Designing a minibinder against thioredoxin

The target is thioredoxin from Lentisphaerae bacterium ADurb.Bin242.

Target sequence: MSLQNKITVIKFTRKNCGPCRTLEWILEGIENSLPGVEFIHFDAEENPEKTEKYEVRSVPLILIESNGEVLRHLSGIISREKLLRTIGEVISESGT

Starting binder sequence: PSLREKKEFFVRKLLSLASKISDKEELKRELLRAIRMMRKEGMTDNDIGDVLNEAMEESKHSRDVFRRLVATSTDPELNLTYSLN

Predicted complex (target, then binder):
């Protein structure tokens, strides 16, 4: 039996959020670089249950999950390079 | 000056920096200086993000330049957030 490592990147934003729009510009198209990674976006105001579950206190926030467990929190405006590197770390930690 | 006037001033300043400075490290330093000026004027992280977005919306050149600079910086002054209530 083999374990499947499902990597999920969850992004939280809100409406009328300058930094959120900036991050969207920075990360535009990043899903195309990572076809095996699931990307989910929640508007924090439209999804209060998710916002509470993940204890979101500021946006933008990126969470990286492996098999349903949150392993990384990335707050604010981050680079494509940092996101890709962090995802790689999570994949490496999960594949061993 | 009003918040709108401050934002317009800094949008023009960022566009000027993107057009005049080709050295990436010099441009990064000038961007950080502009952010410090915006904070000194009482502008919030949301306001500063708005200025960056407006500058990036003005042209593909500015968008590519600032997107790359913001994306490669580890400087905490560039880590803009919006607190939830």

All structures and binding effects here are model predictions, and experiments might show something different.

1. The first candidate changes binder tyrosine 82 to tryptophan. This loop residue packs against target Arg14 and Cys17 and shares a backbone hydrogen bond with Val59. The variant is predicted to bind more weakly than the starting design, which remains the reference. No reliable pose emerges, perhaps because the larger ring fits poorly here.

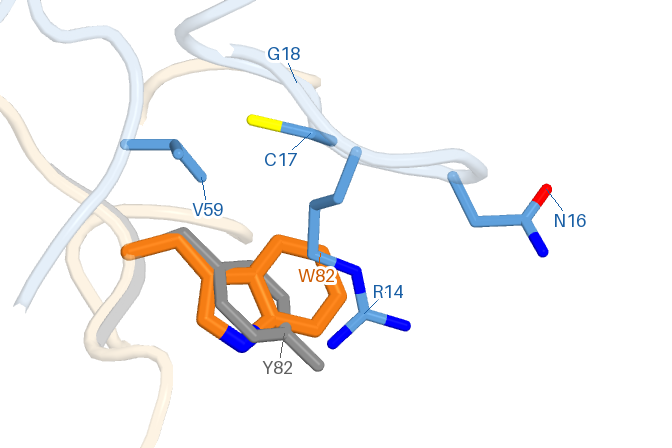
Tyrosine 82 to tryptophan near target Arg14, Cys17 and Val59, with the old side chain gray, the new one orange and target residues blue. Here and below, any dashes link polar atoms that lie close in one sampled model; the text follows the consensus of the predictions, so the two can differ.

2. Leucine 31, in binder helix 2 and without a steady target contact, becomes glutamine. The modelled complex appears more stable, and this candidate becomes the reference. Gln31 makes no steady contact either, so the effect is probably indirect. Binder Thr74 now packs on target Ile78 and Ser79, while binder Asn53 trades its hydrogen bonds to target Gly18 and Thr22 for one to Trp25.

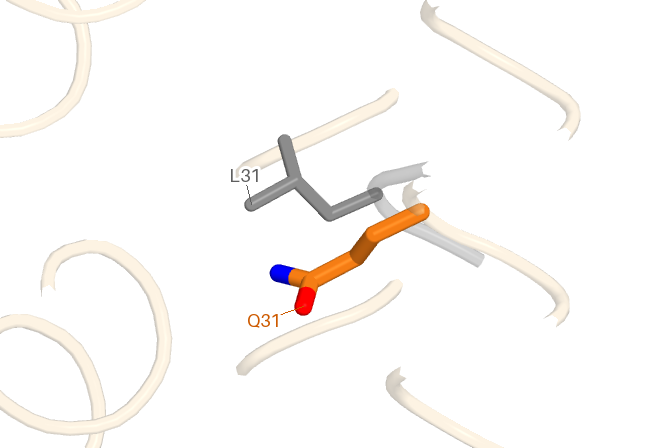
Leucine 31 to glutamine, with no target residue close enough to draw.

3. Binder leucine 84 changes to lysine. This loop leucine lies against target Arg14, Ala44, Val56, Arg57 and Val59, with a backbone hydrogen bond to Arg57. In silico, the change should lower affinity sharply, and it is dropped. The model cannot place the binder with confidence. A positive charge plausibly suits neither the hydrophobic patch nor the two arginines.

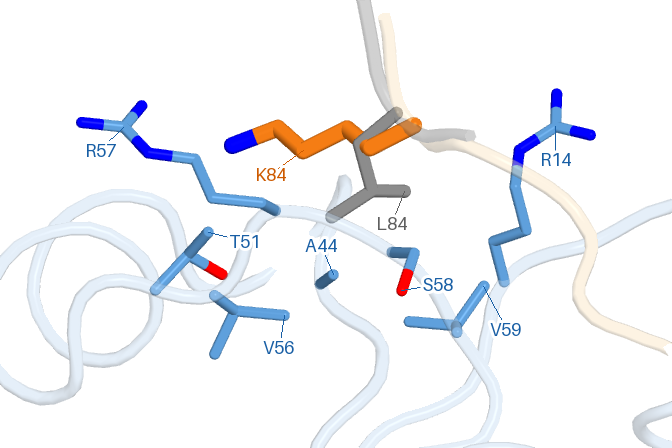
Leucine 84 to lysine near target Arg14, Val56, Arg57 and Val59.

4. Aspartate 45, in binder helix 3, only grazes target Pro19 and is changed to tyrosine. Predicted affinity declines steeply from the reference, which stays. No trustworthy pose is found, and so faint an original contact does not explain the loss.

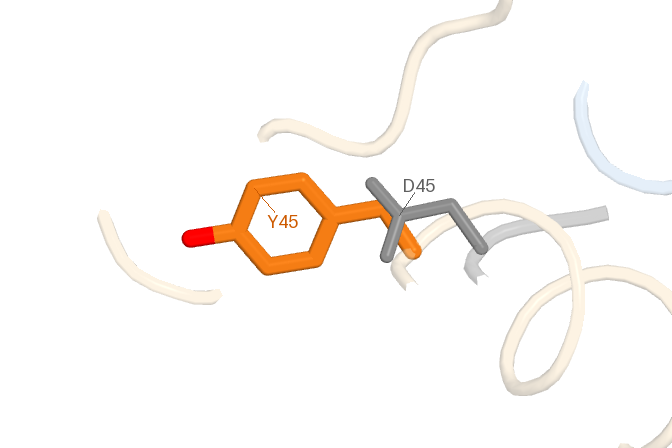
Aspartate 45 to tyrosine, with no target residue within drawing range.

5. Three binder changes come together: aspartate 50 to serine, leucine 52 to phenylalanine and threonine 81 to methionine. In helix 3, Asp50 forms a salt bridge with target Arg21 and Leu52 brushes Thr22, while loop residue Thr81 lightly touches the target around Val59 and Gly76. The variant behaves in the model as a badly compromised binder and is set aside. Its pose is uncertain, and the lost salt bridge cannot be separated from the added bulk as a cause.

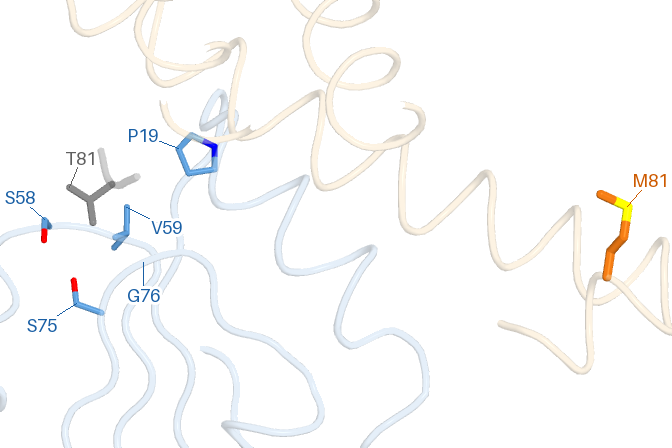
Threonine 81 to methionine, laid onto the earlier design's pose, near target Pro19, Ser58, Val59, Ser75 and Gly76.

6. Glycine 49, in binder helix 3, changes to serine. The glycine backbone hydrogen-bonds to target Thr22. The predicted consequence is weakened binding, so glycine stays. Ser49 presses on target Gly18 and Pro19 instead, and binder Met56 loses its packing on Thr22. Even a small side chain may hinder the helix's close approach.

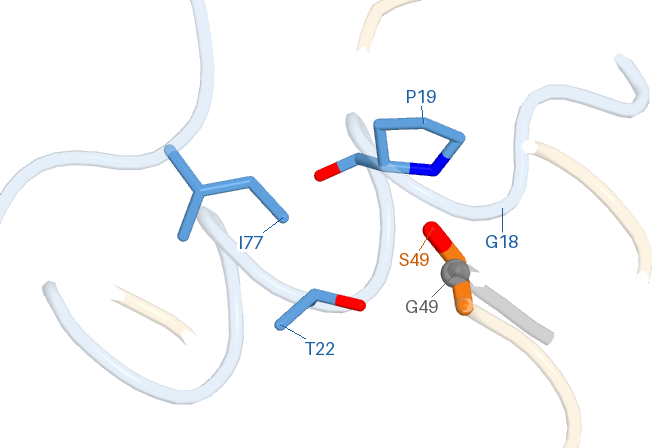
Glycine 49 to serine beside target Gly18, Pro19, Thr22 and Ile77.

7. This candidate changes binder aspartate 50 to tryptophan, phenylalanine 66 to leucine and leucine 80 to asparagine. Asp50 pairs with target Arg21, Phe66 in helix 4 rests on Trp25, and loop residue Leu80 packs on Pro19 and Ile77. The variant is expected to bind far more weakly than the reference and is discarded. It has no dependable pose. Disturbing a salt bridge and two hydrophobic contacts at once leaves the cause unresolved.

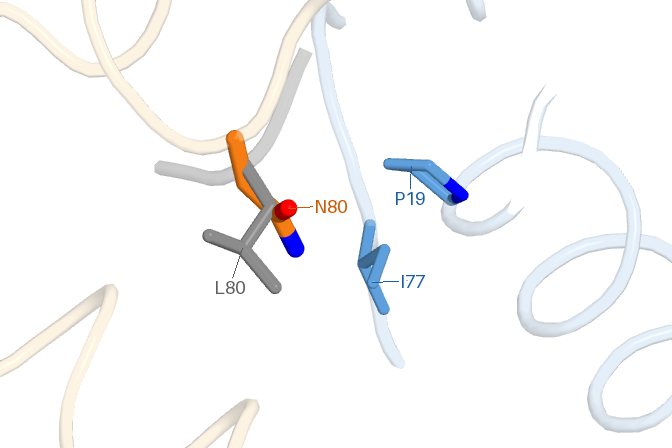
Leucine 80 to asparagine near target Pro19 and Ile77.

8. Binder leucine 80, which sits against target Pro19 and Ile77, now changes on its own to tyrosine. The computed complex appears much less stable, and the reference stands. The binder finds no convincing placement, suggesting that this hydrophobic spot suits a compact aliphatic side chain better than a long ring with a polar tip.

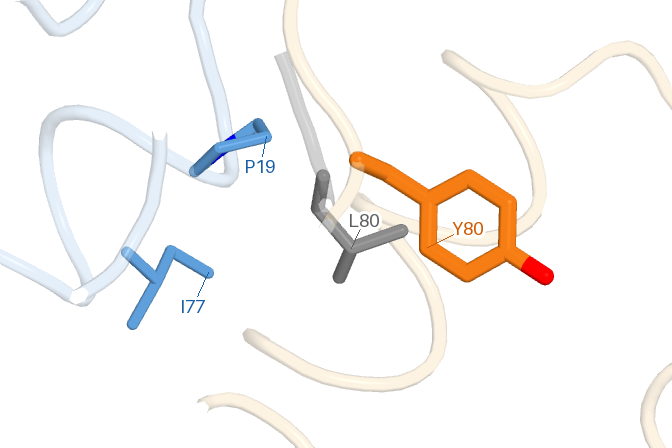
Leucine 80 to tyrosine near target Pro19 and Ile77.

9. Arginine 68, in binder helix 4, has no steady target contact and changes to glutamate. In silico, this should raise affinity greatly, and the candidate becomes the reference. Glu68 also stays clear of the target. Binder Asn53 regains its hydrogen bonds to target Gly18 and Thr22, giving up the one to Trp25, while the Gly49 hydrogen bond and Asp50 salt bridge disappear. Reversing the charge may suit the target's arginine-rich face from a distance, or may steady the binder's helices.

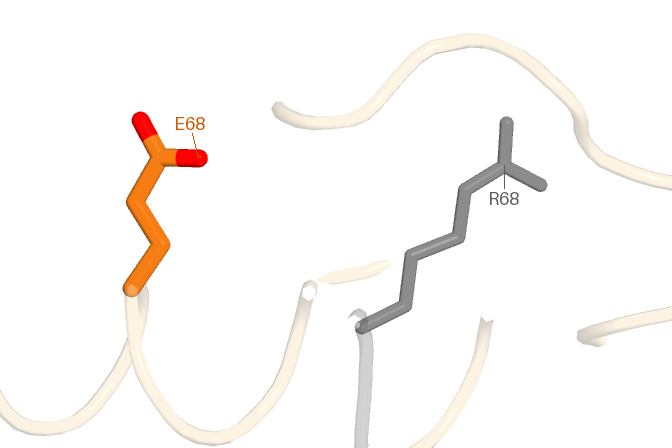
Arginine 68 to glutamate, with the old binder laid onto the new pose and no target residue near enough to show.

10. Binder arginine 67 changes to lysine. From helix 4, the arginine hydrogen-bonds to the backbone of target Trp25 and Ile26, packs on Ile26 and forms a salt bridge with Glu28, but lies near the like charge of Arg80. Predicted affinity shows no real departure from the reference, which is kept. Lysine retains the Trp25 bond and Ile26 packing. Losing the other attractions may be offset by escaping the repulsion.

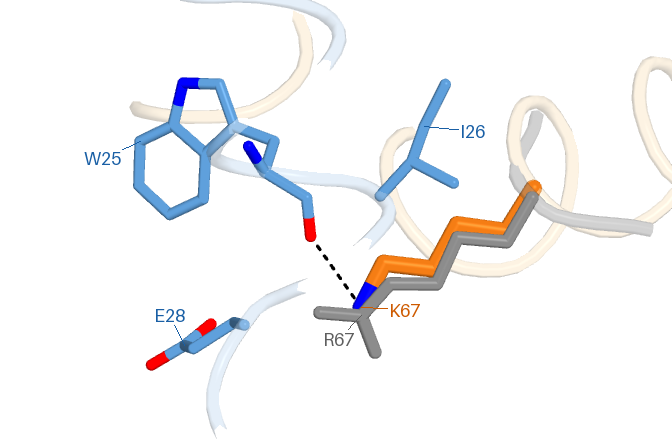
Arginine 67 to lysine beside target Trp25, Ile26 and Glu28.

11. Binder aspartate 45 changes to phenylalanine, asparagine 53 to leucine and arginine 67 to methionine. Asp45 skims target Pro19, Asn53 in helix 3 hydrogen-bonds to Gly18 and Thr22, and Arg67 bonds to Trp25, Ile26 and Glu28. The variant is modelled as a severely compromised binder and is not kept. Phe45 still only skims the target, while Leu53 and Met67 keep their packing but lose every polar bond. Those losses are a likely cause, though no change is isolated.

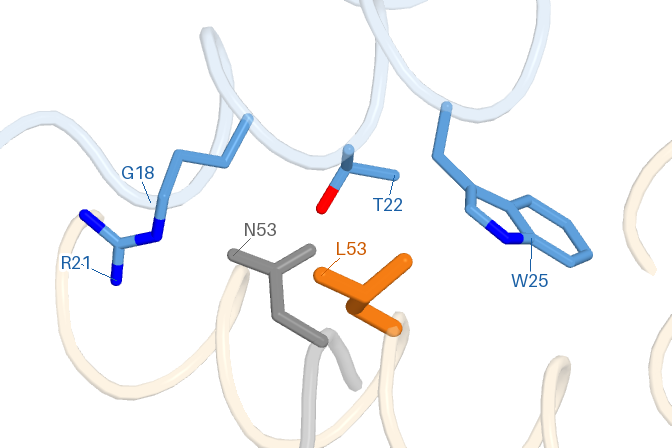
Asparagine 53 to leucine near target Gly18, Arg21, Thr22 and Trp25.

12. Binder valine 70 changes to leucine, tyrosine 82 to arginine and leucine 84 to phenylalanine. Val70 in helix 4 packs on target Ile26, Ile77, Ile78 and Ser79, Tyr82 hydrogen-bonds to Arg14, and Leu84 covers Val56, Arg57 and Val59. The computed consequence is weaker binding, leaving the reference in place. Leu70 loses target Ile78, Arg82 gains a bond to Asn16 but puts a like charge beside Arg14, and Phe84 shifts from the valines toward Ala44 and Thr51. Any of these could contribute.

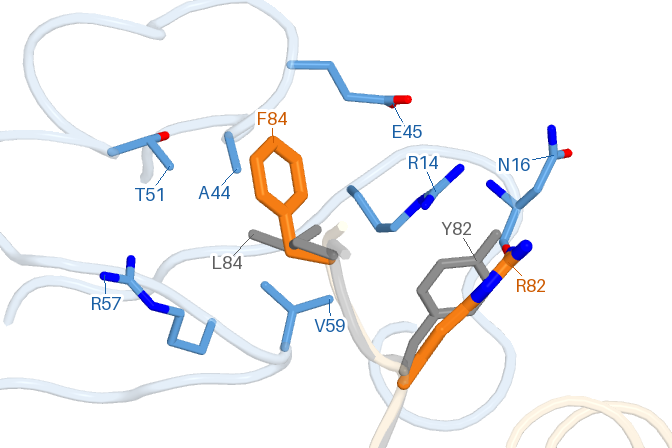
Leucine 84 to phenylalanine and tyrosine 82 to arginine, near target Arg14, Asn16, Ala44, Thr51, Arg57 and Val59.

13. Binder phenylalanine 66, now packed on target Thr22 and Ile26, changes to valine. The variant will presumably bind more weakly than the reference, according to the model, so phenylalanine remains. Val66 makes no steady contact and is probably too short to reach the target helix.

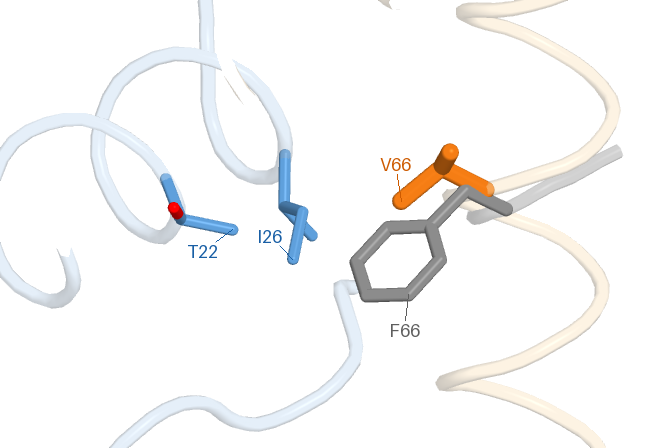
Phenylalanine 66 to valine near target Thr22 and Ile26.

14. Binder leucine 84, lying on target Val56, Arg57 and Val59, changes to glutamate. The predicted complex appears less stable, and the change is dropped. Glu84 keeps the backbone bond to target Arg57 and gains a salt bridge with Arg14, but it leaves both valines, and binder Tyr82 loses its hydrogen bond to Arg14. Matching the charge seems not to repay the lost hydrophobic packing.

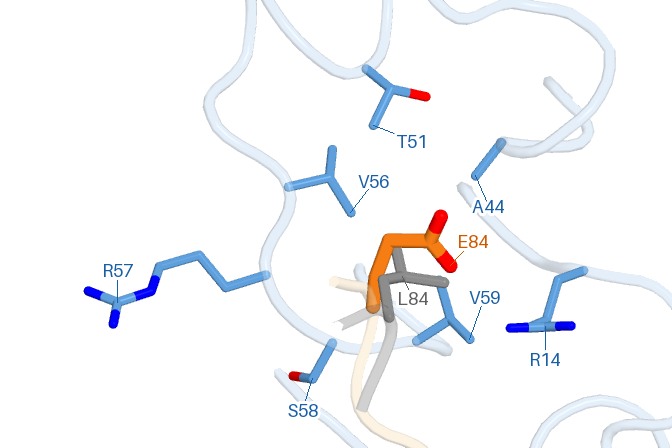
Leucine 84 to glutamate near target Arg14, Val56, Arg57 and Val59.

15. Binder glycine 49 and aspartate 50 both change to glutamate, and valine 70 to glycine. The first two make only glancing contact around target Gly18, whereas Val70 packs on Ile26, Ile77, Ile78 and Ser79. In silico, the combination should lower affinity greatly, and it is rejected. No credible pose results. Crowding at position 49 and a gap at position 70 are both plausible causes.

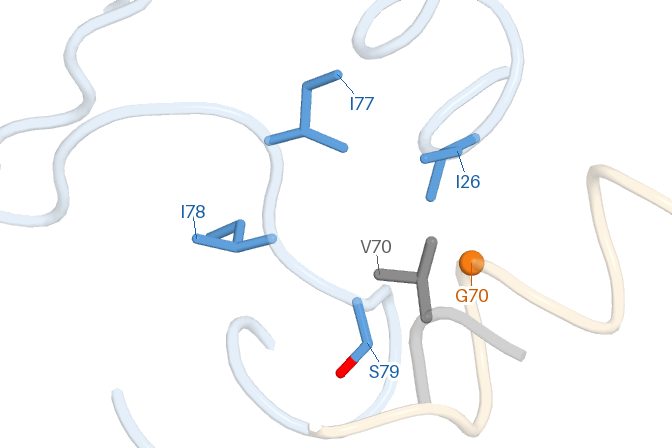
Valine 70 to glycine near target Ile26, Ile77, Ile78 and Ser79.

16. Binder serine 62 changes to methionine, arginine 67 to lysine and glutamate 77 to alanine. Ser62 in helix 4 and Glu77 in a loop have no steady target contact, while Arg67 engages target Trp25, Ile26 and Glu28. Predicted affinity improves, and all three changes enter the reference. Lys67 holds Trp25 and Ile26, and Met62 and Ala77 stay off the target. Binder Leu80 gains a backbone hydrogen bond to target Ile77, as binder Asn79 loses its own bond to that residue. Lysine alone was about neutral, so the gain probably involves the other changes, acting indirectly.

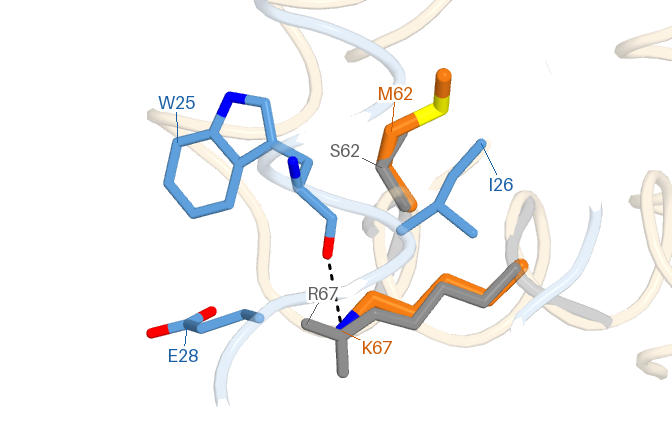
Arginine 67 to lysine and serine 62 to methionine, shown with target Trp25, Ile26 and Glu28.

17. Asparagine 46, in binder helix 3, hydrogen-bonds to the backbone of target Asn16 and Gly18 and changes to phenylalanine. The variant behaves as a much poorer binder in the prediction, and asparagine stays. Phe46 packs on target Asn16 and Cys17, and binder Glu57 gains a salt bridge with Arg21. Neither seems to replace the hydrogen bonds that the ring cannot make.

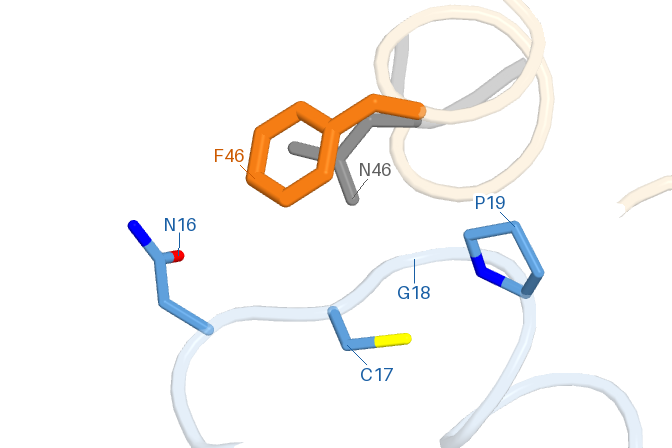
Asparagine 46 to phenylalanine beside target Asn16, Cys17, Gly18 and Pro19.

18. Binder threonine 44 changes to serine, methionine 62 to leucine and serine 83 to glutamate. Loop residue Thr44 and Met62 lack steady target contacts, and loop residue Ser83 grazes target Arg57 and Ser58. The expected consequence is weakened binding, so the reference holds. The new side chains add no contacts, while binder Met56 loses its packing on target Thr22 and binder Lys67 its bond to Trp25. Which change causes this is unclear.

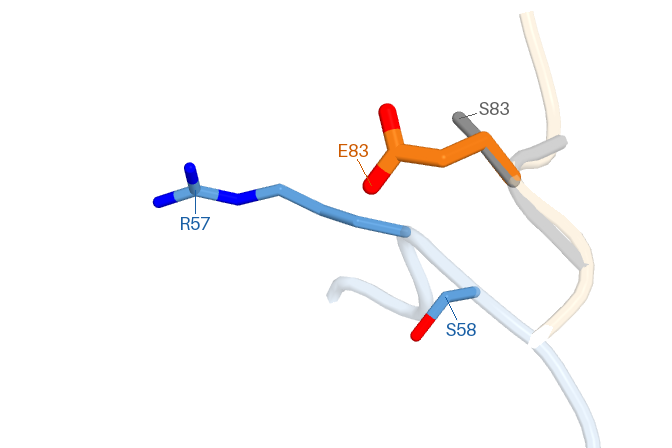
Serine 83 to glutamate near target Arg57 and Ser58.

The best design is candidate 16, predicted to bind far better than the start, with a confidently modelled interface. It carries leucine 31 to glutamine, serine 62 to methionine, arginine 67 to lysine, arginine 68 to glutamate and glutamate 77 to alanine.

Final binder sequence: PSLREKKEFFVRKLLSLASKISDKEELKREQLRAIRMMRKEGMTDNDIGDVLNEAMEESKHMRDVFKELVATSTDPALNLTYSLN

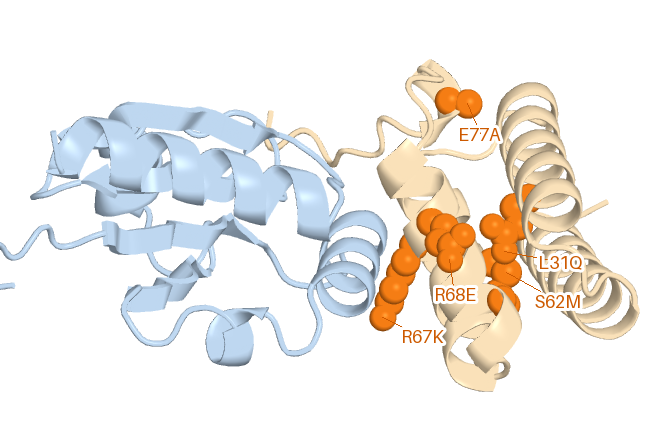
The whole final complex, with the target pale blue, the binder pale orange and side chains that differ from the start as orange spheres.

Against this target, the predictions favor hydrogen-bonding side chains at binder positions 46 and 53, where asparagines hold target Asn16, Gly18 and Thr22, with glycine leaving room at 49. Binder Met56, Glu57 and Arg63 pack around target Trp25, whose backbone accepts a bond from either lysine or arginine at 67. A large hydrophobic residue at 66 and valine at 70 cover target Thr22, Ile26 and the loop around Ile77.

In the binder's tail, the predictions favor leucine at 80, tyrosine at 82 and leucine at 84, combining packing with backbone bonds to target Ile77, Val59 and Arg57. They disfavor larger rings at 80 and 82, either charge at 84, a short side chain at 66 and aromatic residues at 45 and 46. Positions off the interface also deserve attention, since glutamine at 31 and especially glutamate at 68 improve predicted binding without steadily touching the target.